# Fitting a minibinder to an acidic patch on a YCII-related protein

This site sets carboxylates right beside a small hydrophobic patch. A binder must cover the nonpolar side chains while offering the acids something in exchange for the water they lose. The target is a YCII-related domain-containing protein from Micrococcales, and the binder is a helical protein of 92 residues. All structures and outcomes here are computed, and none has been tested experimentally.

Target: MALFAVQYTYTDDADLVATFRPEHREFLSALHAEGTLLLSGPLGGTPGGLLVLTAESDAAALAALDADPFLRESVIVDRVAREWTVVIGEVPGA

Starting binder: SKREARKIVREYKKENPELNAMVKVLAEYDPELLKEFYRTAGKLGKEDVKEMLEEQLELAKKFKEGMSEEEAYKKFKEILEKYKKKAEEKNQ

Backbone model:
Amino acid sequence: MALFAVQYTYTDDADLVATFRPEHREFLSALHAEGTLLLSGPLGGTPGGLLVLTAESDAAALAALDADPFLRESVIVDRVAREWTVVIGEVPGA
Amino acid sequence: SKREARKIVREYKKENPELNAMVKVLAEYDPELLKEFYRTAGKLGKEDVKEMLEEQLELAKKFKEGMSEEEAYKKFKEILEKYKKKAEEKNQ
């Protein structure tokens, strides 16, 4: 198990993002409650999000997120998972 | 595809601000309206999405000219129901 940073890029249709945000946050809250998702929040600038998860690989990190309503509804236009190593500070629950 | 539908809707809204202006008013009337709209559009082929948007824009022009909120809402829902049926026929 390692930490992965997953970056979402969203559509620039803010109404579409807002429409499905409650379902998206509900999905992420469930994933957090079971311990897989450690942190999540929106990125500034280009619409997007940053997620921090525990997973076996980058492919497993993306697979854990495949049920995200933002993916189903095409709010997400791109996503990238990269292994992330904490050098300074700590991630709660890690 | 849903991705193609999202792109068409996004571009159409940018080009036709009176549509978005009407939808914002109607969404205050019915908070679930945008979800219904996006889910309907996402189930349609690209030509049907364009047709639905054209009907909705014509409604928005009438709304801007003085149609009541209640009548505009009713007609908007009628358009959505028409295209929901089209989507169901394609998916069977």

The binder presents helices 1 and 3 to the target's acidic D12, D13, D15, E23 and E73 and hydrophobic L16 and F20. Substitutions are always in the binder, and each mutant is compared with the parent sequence, the best design up to that point.

## 1. R3M + R6N

With R3M + R6N, predicted binding goes down. M3 rests against target V77 but loses arginine's hydrogen bond to that backbone. N6 still reaches target L16 and the E73 backbone, without the salt bridge to E73. Either polar loss could be responsible.

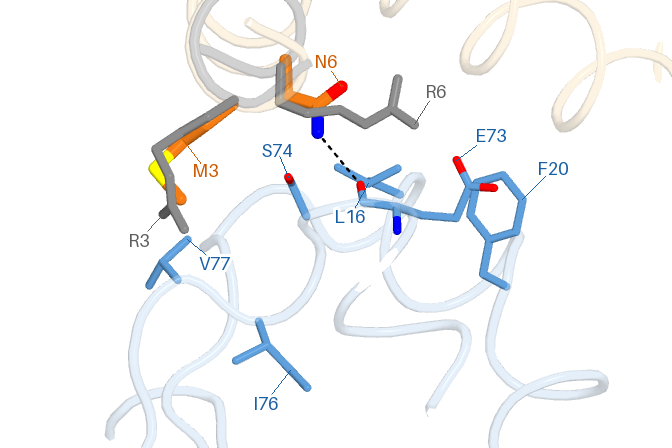
R6N and R3M near target L16, E73 and V77, with old side chains gray, new ones orange and target residues blue. In every panel, a dashed line is a polar contact in that particular model; the discussion ignores those that don't recur across predictions.

## 2. K35I + R39Q

The K35I + R39Q mutant loses predicted affinity. These helix 3 positions still cover target F20, but neither forms a salt bridge with E23, and Q39 holds E73 by a hydrogen bond instead of a charge pair. Binder Y38 also loses its hydrogen bond to target D13, so the cause is hard to place.

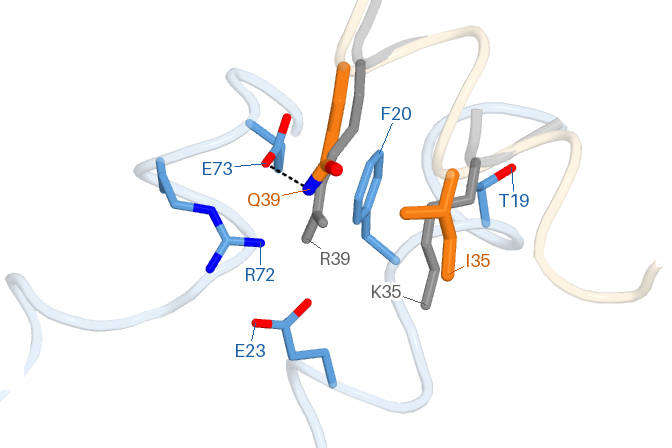
R39Q and K35I near target T19, F20, E23 and E73.

## 3. R3M + R10E + K13R

On trying R3M + R10E + K13R, modelled binding drops sharply, and no reliable complex emerges. Binder R10 pairs with target D12 in the parent sequence. A glutamate there would face an acidic loop, a plausible but unisolated cause.

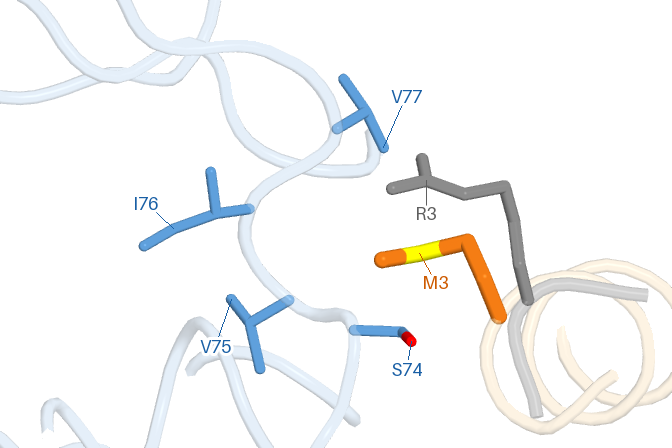
R3M near target S74 and V77, overlaid on the parent pose.

## 4. R6Y + R39Q

The affinity predicted for R6Y + R39Q falls far short of the parent's, with the docking uncertain. Both original arginines form salt bridges with target E73, which neither replacement can do. Tyrosine may also fit poorly beside target L16.

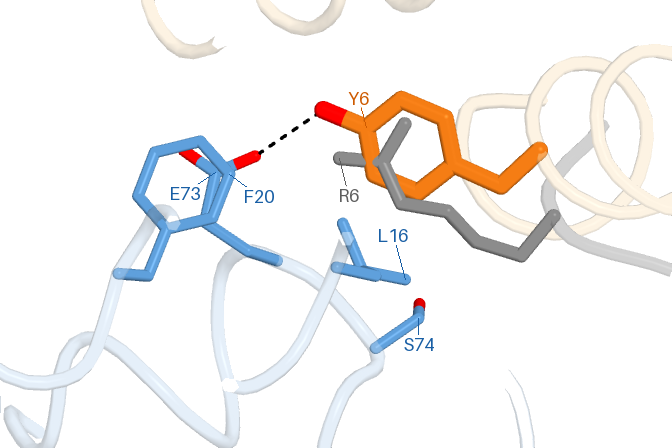
R6Y near target L16, F20 and E73.

## 5. R3H + K14L + Y38D

R3H + K14L + Y38D yields a binder predicted to hold much less firmly, in no settled position. Binder Y38 normally lies across target D15, L16, T19 and F20. Aspartate would trade that ring for a charge among acids, while K14L gives up the salt bridge to target D12.

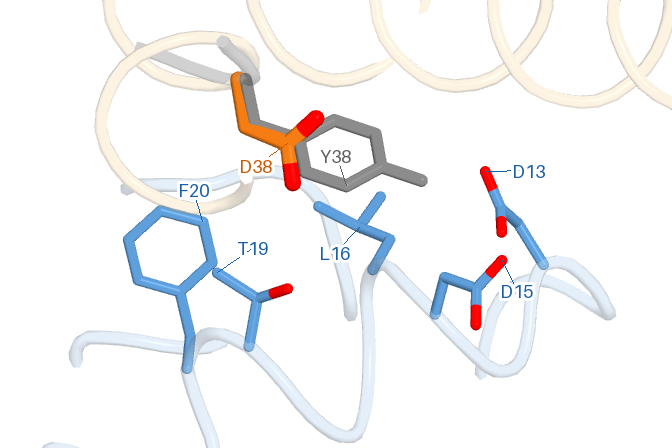
Y38D near target D13, D15, L16, T19 and F20, overlaid on the parent pose.

## 6. N20Y + K35N + Y38H

N20Y + K35N + Y38H seems to hurt badly in the prediction, leaving the complex undefined. Binder N20 only grazes target D15, whereas K35 and Y38 cover target T19 and F20. Their smaller replacements probably leave that surface underfilled.

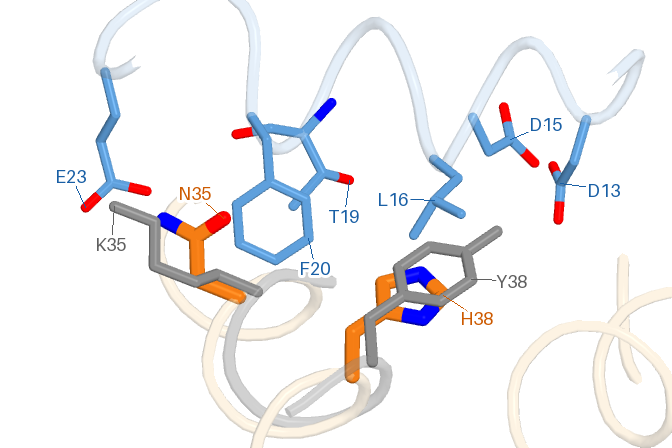
Y38H and K35N near target L16, T19, F20 and E23.

## 7. V9K + R39V

For V9K + R39V, computed binding heads steeply downward, without a dependable pose. Binder V9 hardly meets target D13, so the contacts say little about it. Valine at 39 is short and a poor helix former, and may not reach target F20 as arginine does.

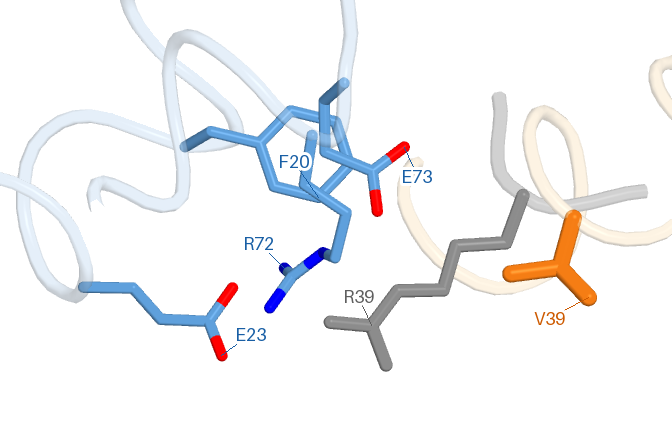
R39V near target F20, E23, R72 and E73.

## 8. R3I + V9N + L34A

The R3I + V9N + L34A mutant loses much of its predicted affinity and docks ambiguously. Isoleucine's side chain cannot hydrogen-bond to the target V77 backbone. Binder V9 and L34 make only glancing target contacts, so replacing them might instead disturb the binder's own packing.

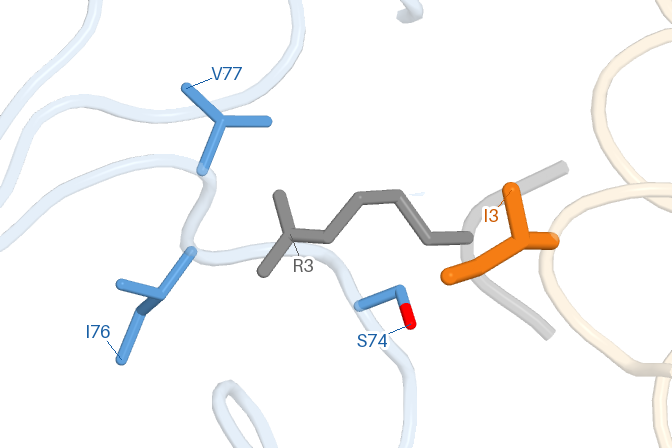
R3I near target S74, I76 and V77.

## 9. K2R + R3F + K35A

With K2R + R3F + K35A, modelled binding drops. R2 reproduces lysine's contacts with target R72 and E73. F3 merely brushes target S74 and V77, losing the backbone hydrogen bond, and A35 keeps F20 but loses T19 and E23. Those positions are the likelier culprits.

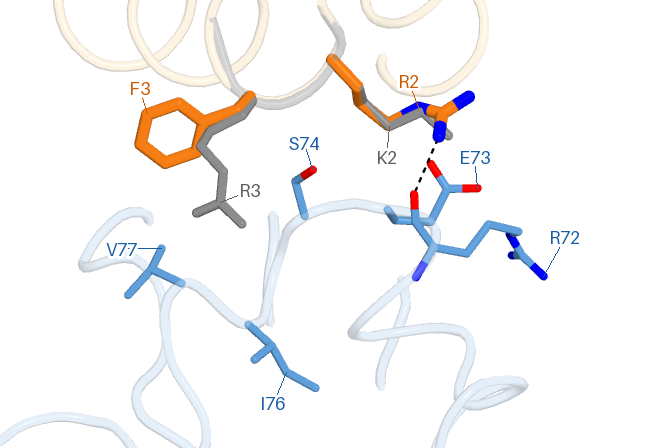
K2R and R3F near target R72, E73, S74 and V77.

## 10. R6A + Y38K

Predicted affinity for R6A + Y38K trails the parent's by a wide margin, with no trustworthy arrangement. Binder R6 and Y38 both lean on target L16. Lysine suits the nearby acids, but presumably cannot make up for losing the ring and the arginine together.

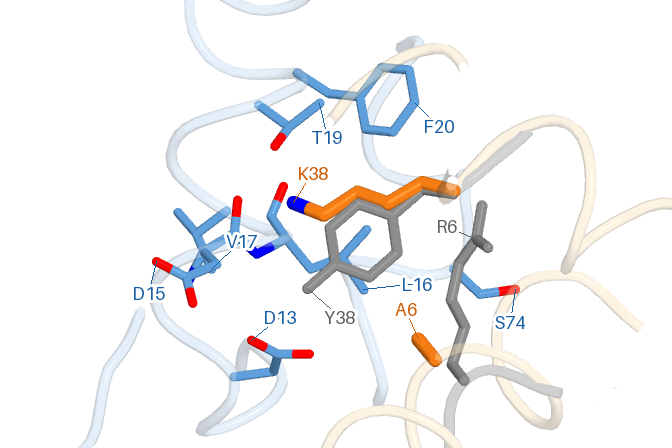
Y38K and R6A near target D13, L16 and F20, overlaid on the parent pose.

## 11. K24E + L34V + Y38R

K24E + L34V + Y38R gives a far weaker predicted grip and an unresolved pose. Binder K24 has no consistent target partner and L34 only skims target T19. Losing the broad contact of Y38 is the obvious suspect, though the added acid may contribute.

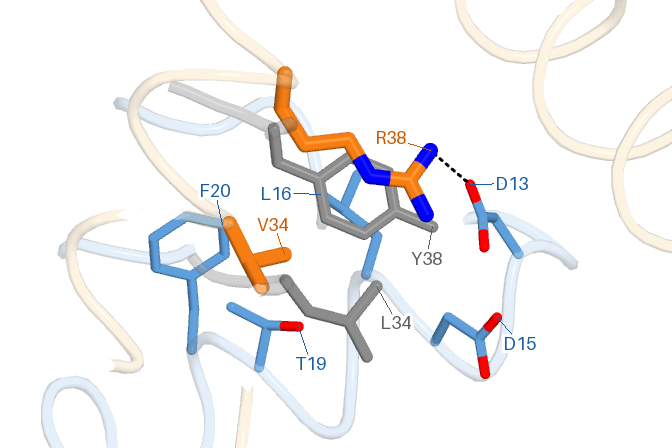
Y38R and L34V near target D15, L16, T19 and F20.

## 12. R6Y + K13R

R6Y + K13R appears very damaging in the model, and the binder docks differently. Y6 leaves target E73 for D13, D15, L16 and T19. R13 abandons lysine's partners, target D13 and D15, to pair with E73, close to the like-charged R72. These new contacts evidently do not compensate for the original arrangement.

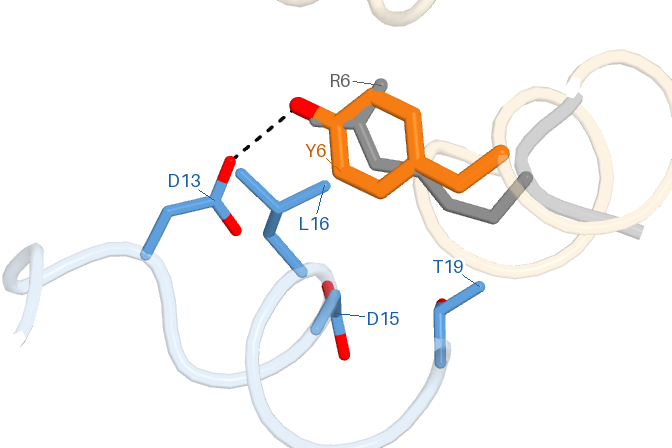
R6Y near target D13, D15, L16 and T19, with the old binder overlaid on the new pose.

## 13. R6K + K35E

R6K + K35E sends predicted binding sharply down, with no clear docking. Lysine keeps the charge at 6 but may not match arginine's hydrogen bonding to target E73. E35 puts an acid where lysine paired with target E23, suggesting repulsion.

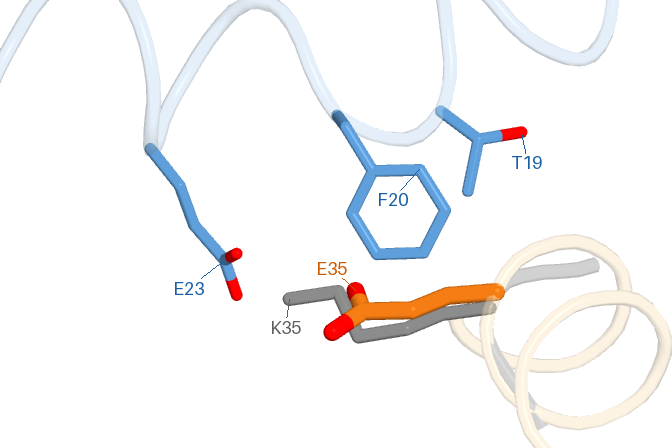
K35E near target T19, F20 and E23, overlaid on the parent pose.

## 14. N20E + K24L + K35A

The N20E + K24L + K35A mutant suffers a large loss of predicted affinity and finds no convincing pose. Mutant 9 still docks with K35A, so the helix 2 substitutions deserve suspicion. Binder E20 would sit near target D15 just as a neighboring positive charge disappears.

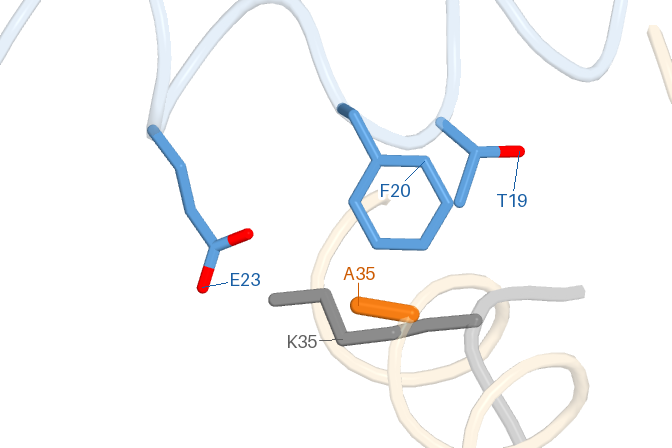
K35A near target T19, F20 and E23.

## 15. K2R + R39Q

On trying K2R + R39Q, modelled binding rises. R2 retains lysine's contacts with target R72 and E73. Q39 stays against target F20, shedding the salt bridges to E23 and E73 but also the like-charge encounter with R72. That relief may help, although R39Q also appears in weaker mutants 2 and 4, and neither substitution is tested alone. This pair is carried forward in the new parent sequence.

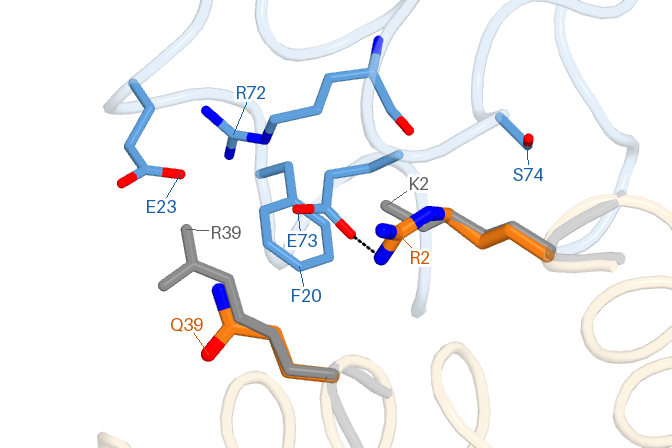
K2R and R39Q near target F20, E23, R72 and E73.

## 16. R10K + Q39A

The affinity expected of R10K + Q39A lies far below the new parent's. K10 preserves arginine's contacts with target D12 and D13, but A39 no longer reaches F20. Elsewhere, binder K14 loses target D12, K35 loses T19, and Y38 loses its hydrogen bond to D13. The whole interface seems to loosen, perhaps for want of support at 39.

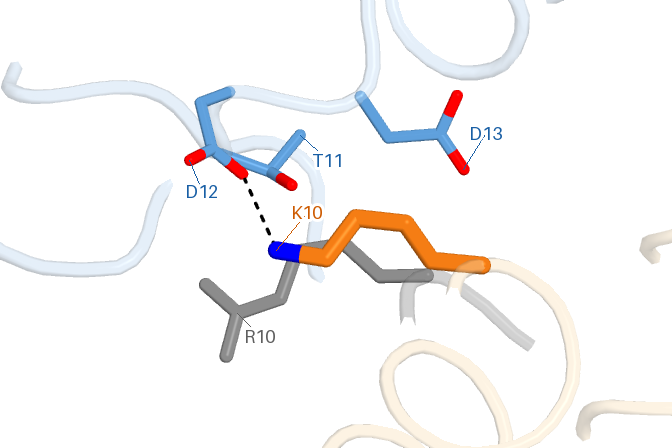
R10K near target T11, D12 and D13.

## 17. R10N + K24R + L34F

R10N + K24R + L34F yields a binder predicted to hold more firmly. N10 swaps the salt bridge to target D12 for a hydrogen bond and stays against D13. R24 turns a marginal contact with target D15 into a salt bridge, and F34 lies against D15 and T19, where leucine only skimmed T19.

Binder N20 also gains a hydrogen bond to target D15, and Y38 settles against D13, though R2 now approaches the like-charged target R72. Fuller coverage around D15 may explain the gain. All three substitutions join the parent sequence.

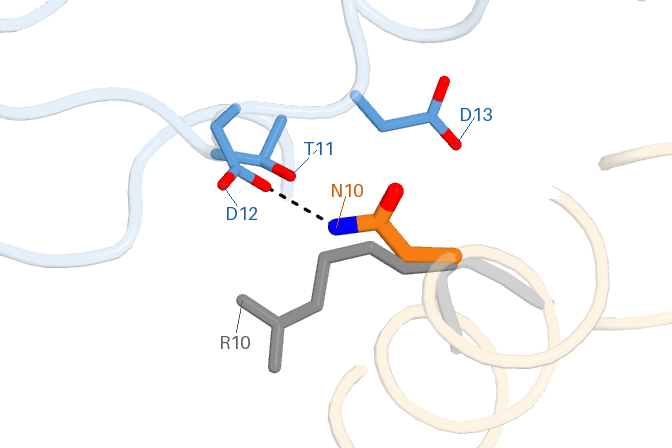
R10N near target T11, D12 and D13.

## 18. R3K + R24E

R3K + R24E looks severely harmful in the prediction, and the pose becomes unreliable. E24 would confront target D15, arginine's former partner, with a like charge. K3 may also miss the hydrogen bond to the target V77 backbone.

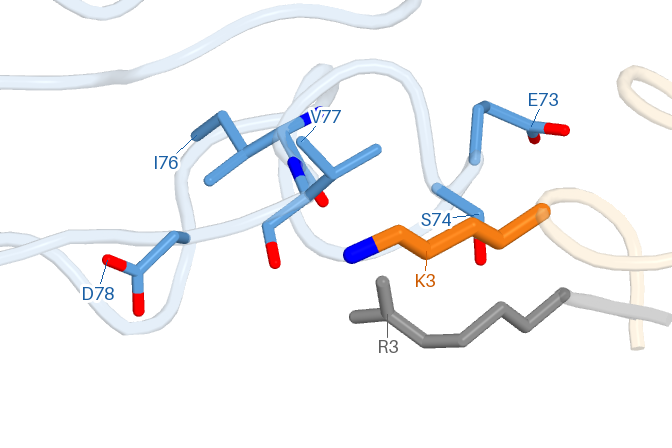
R3K near target S74, I76 and V77, overlaid on the parent pose.

## 19. R24K + K35M

With R24K + K35M, predicted binding is essentially unchanged. K24 only grazes target D15, and M35 covers T19 and F20 without pairing with E23. Neither lost salt bridge seems essential here, and methionine suggests that a long, unbranched chain does much of the work at 35. The parent sequence stays.

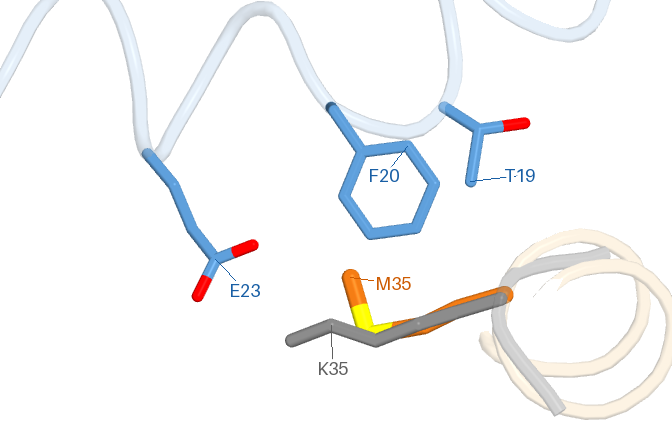
K35M near target T19, F20 and E23.

## What the predictions favor

The best design is mutant 17, which carries K2R + R10N + K24R + L34F + R39Q and has a confidently predicted interface.

Final binder: SRREARKIVNEYKKENPELNAMVRVLAEYDPELFKEFYQTAGKLGKEDVKEMLEEQLELAKKFKEGMSEEEAYKKFKEILEKYKKKAEEKNQ

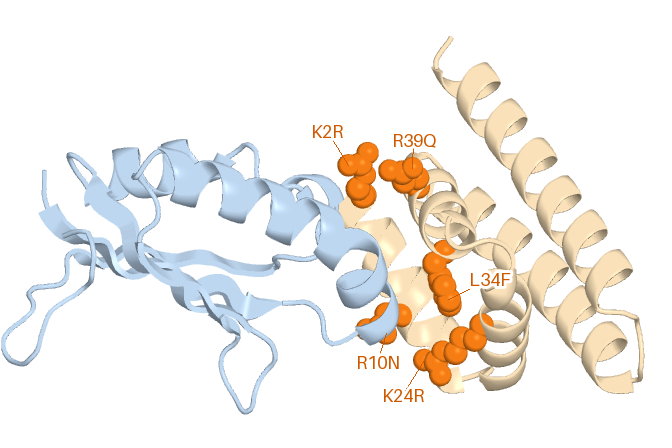
The final complex, with the target pale blue, the binder pale orange and side chains that differ from the start as orange spheres.

The predictions favor a tyrosine at binder 38, spanning target L16 and T19 and hydrogen-bonding to D13, and arginines at 3 and 6, engaging the target V77 backbone and E73. Every mutant altering one of these fares worse, though always alongside other substitutions. Binder R2 adds a hydrogen bond to the target R72 backbone.

Around target D12, D13 and D15, the favored binder offers lysines at 13 and 14, asparagines at 10 and 20, a basic residue at 24 and phenylalanine at 34. Over target F20, it needs reach: lysine or methionine at 35, and glutamine at 39, which is neutral beside target R72.

The things to avoid are acids at binder 10, 20, 24, 35 or 38, short side chains at 35 and 39, and tyrosine at 6. Positive charge suits this site, but the models do not reward every salt bridge, and coverage of the patch appears to matter as well.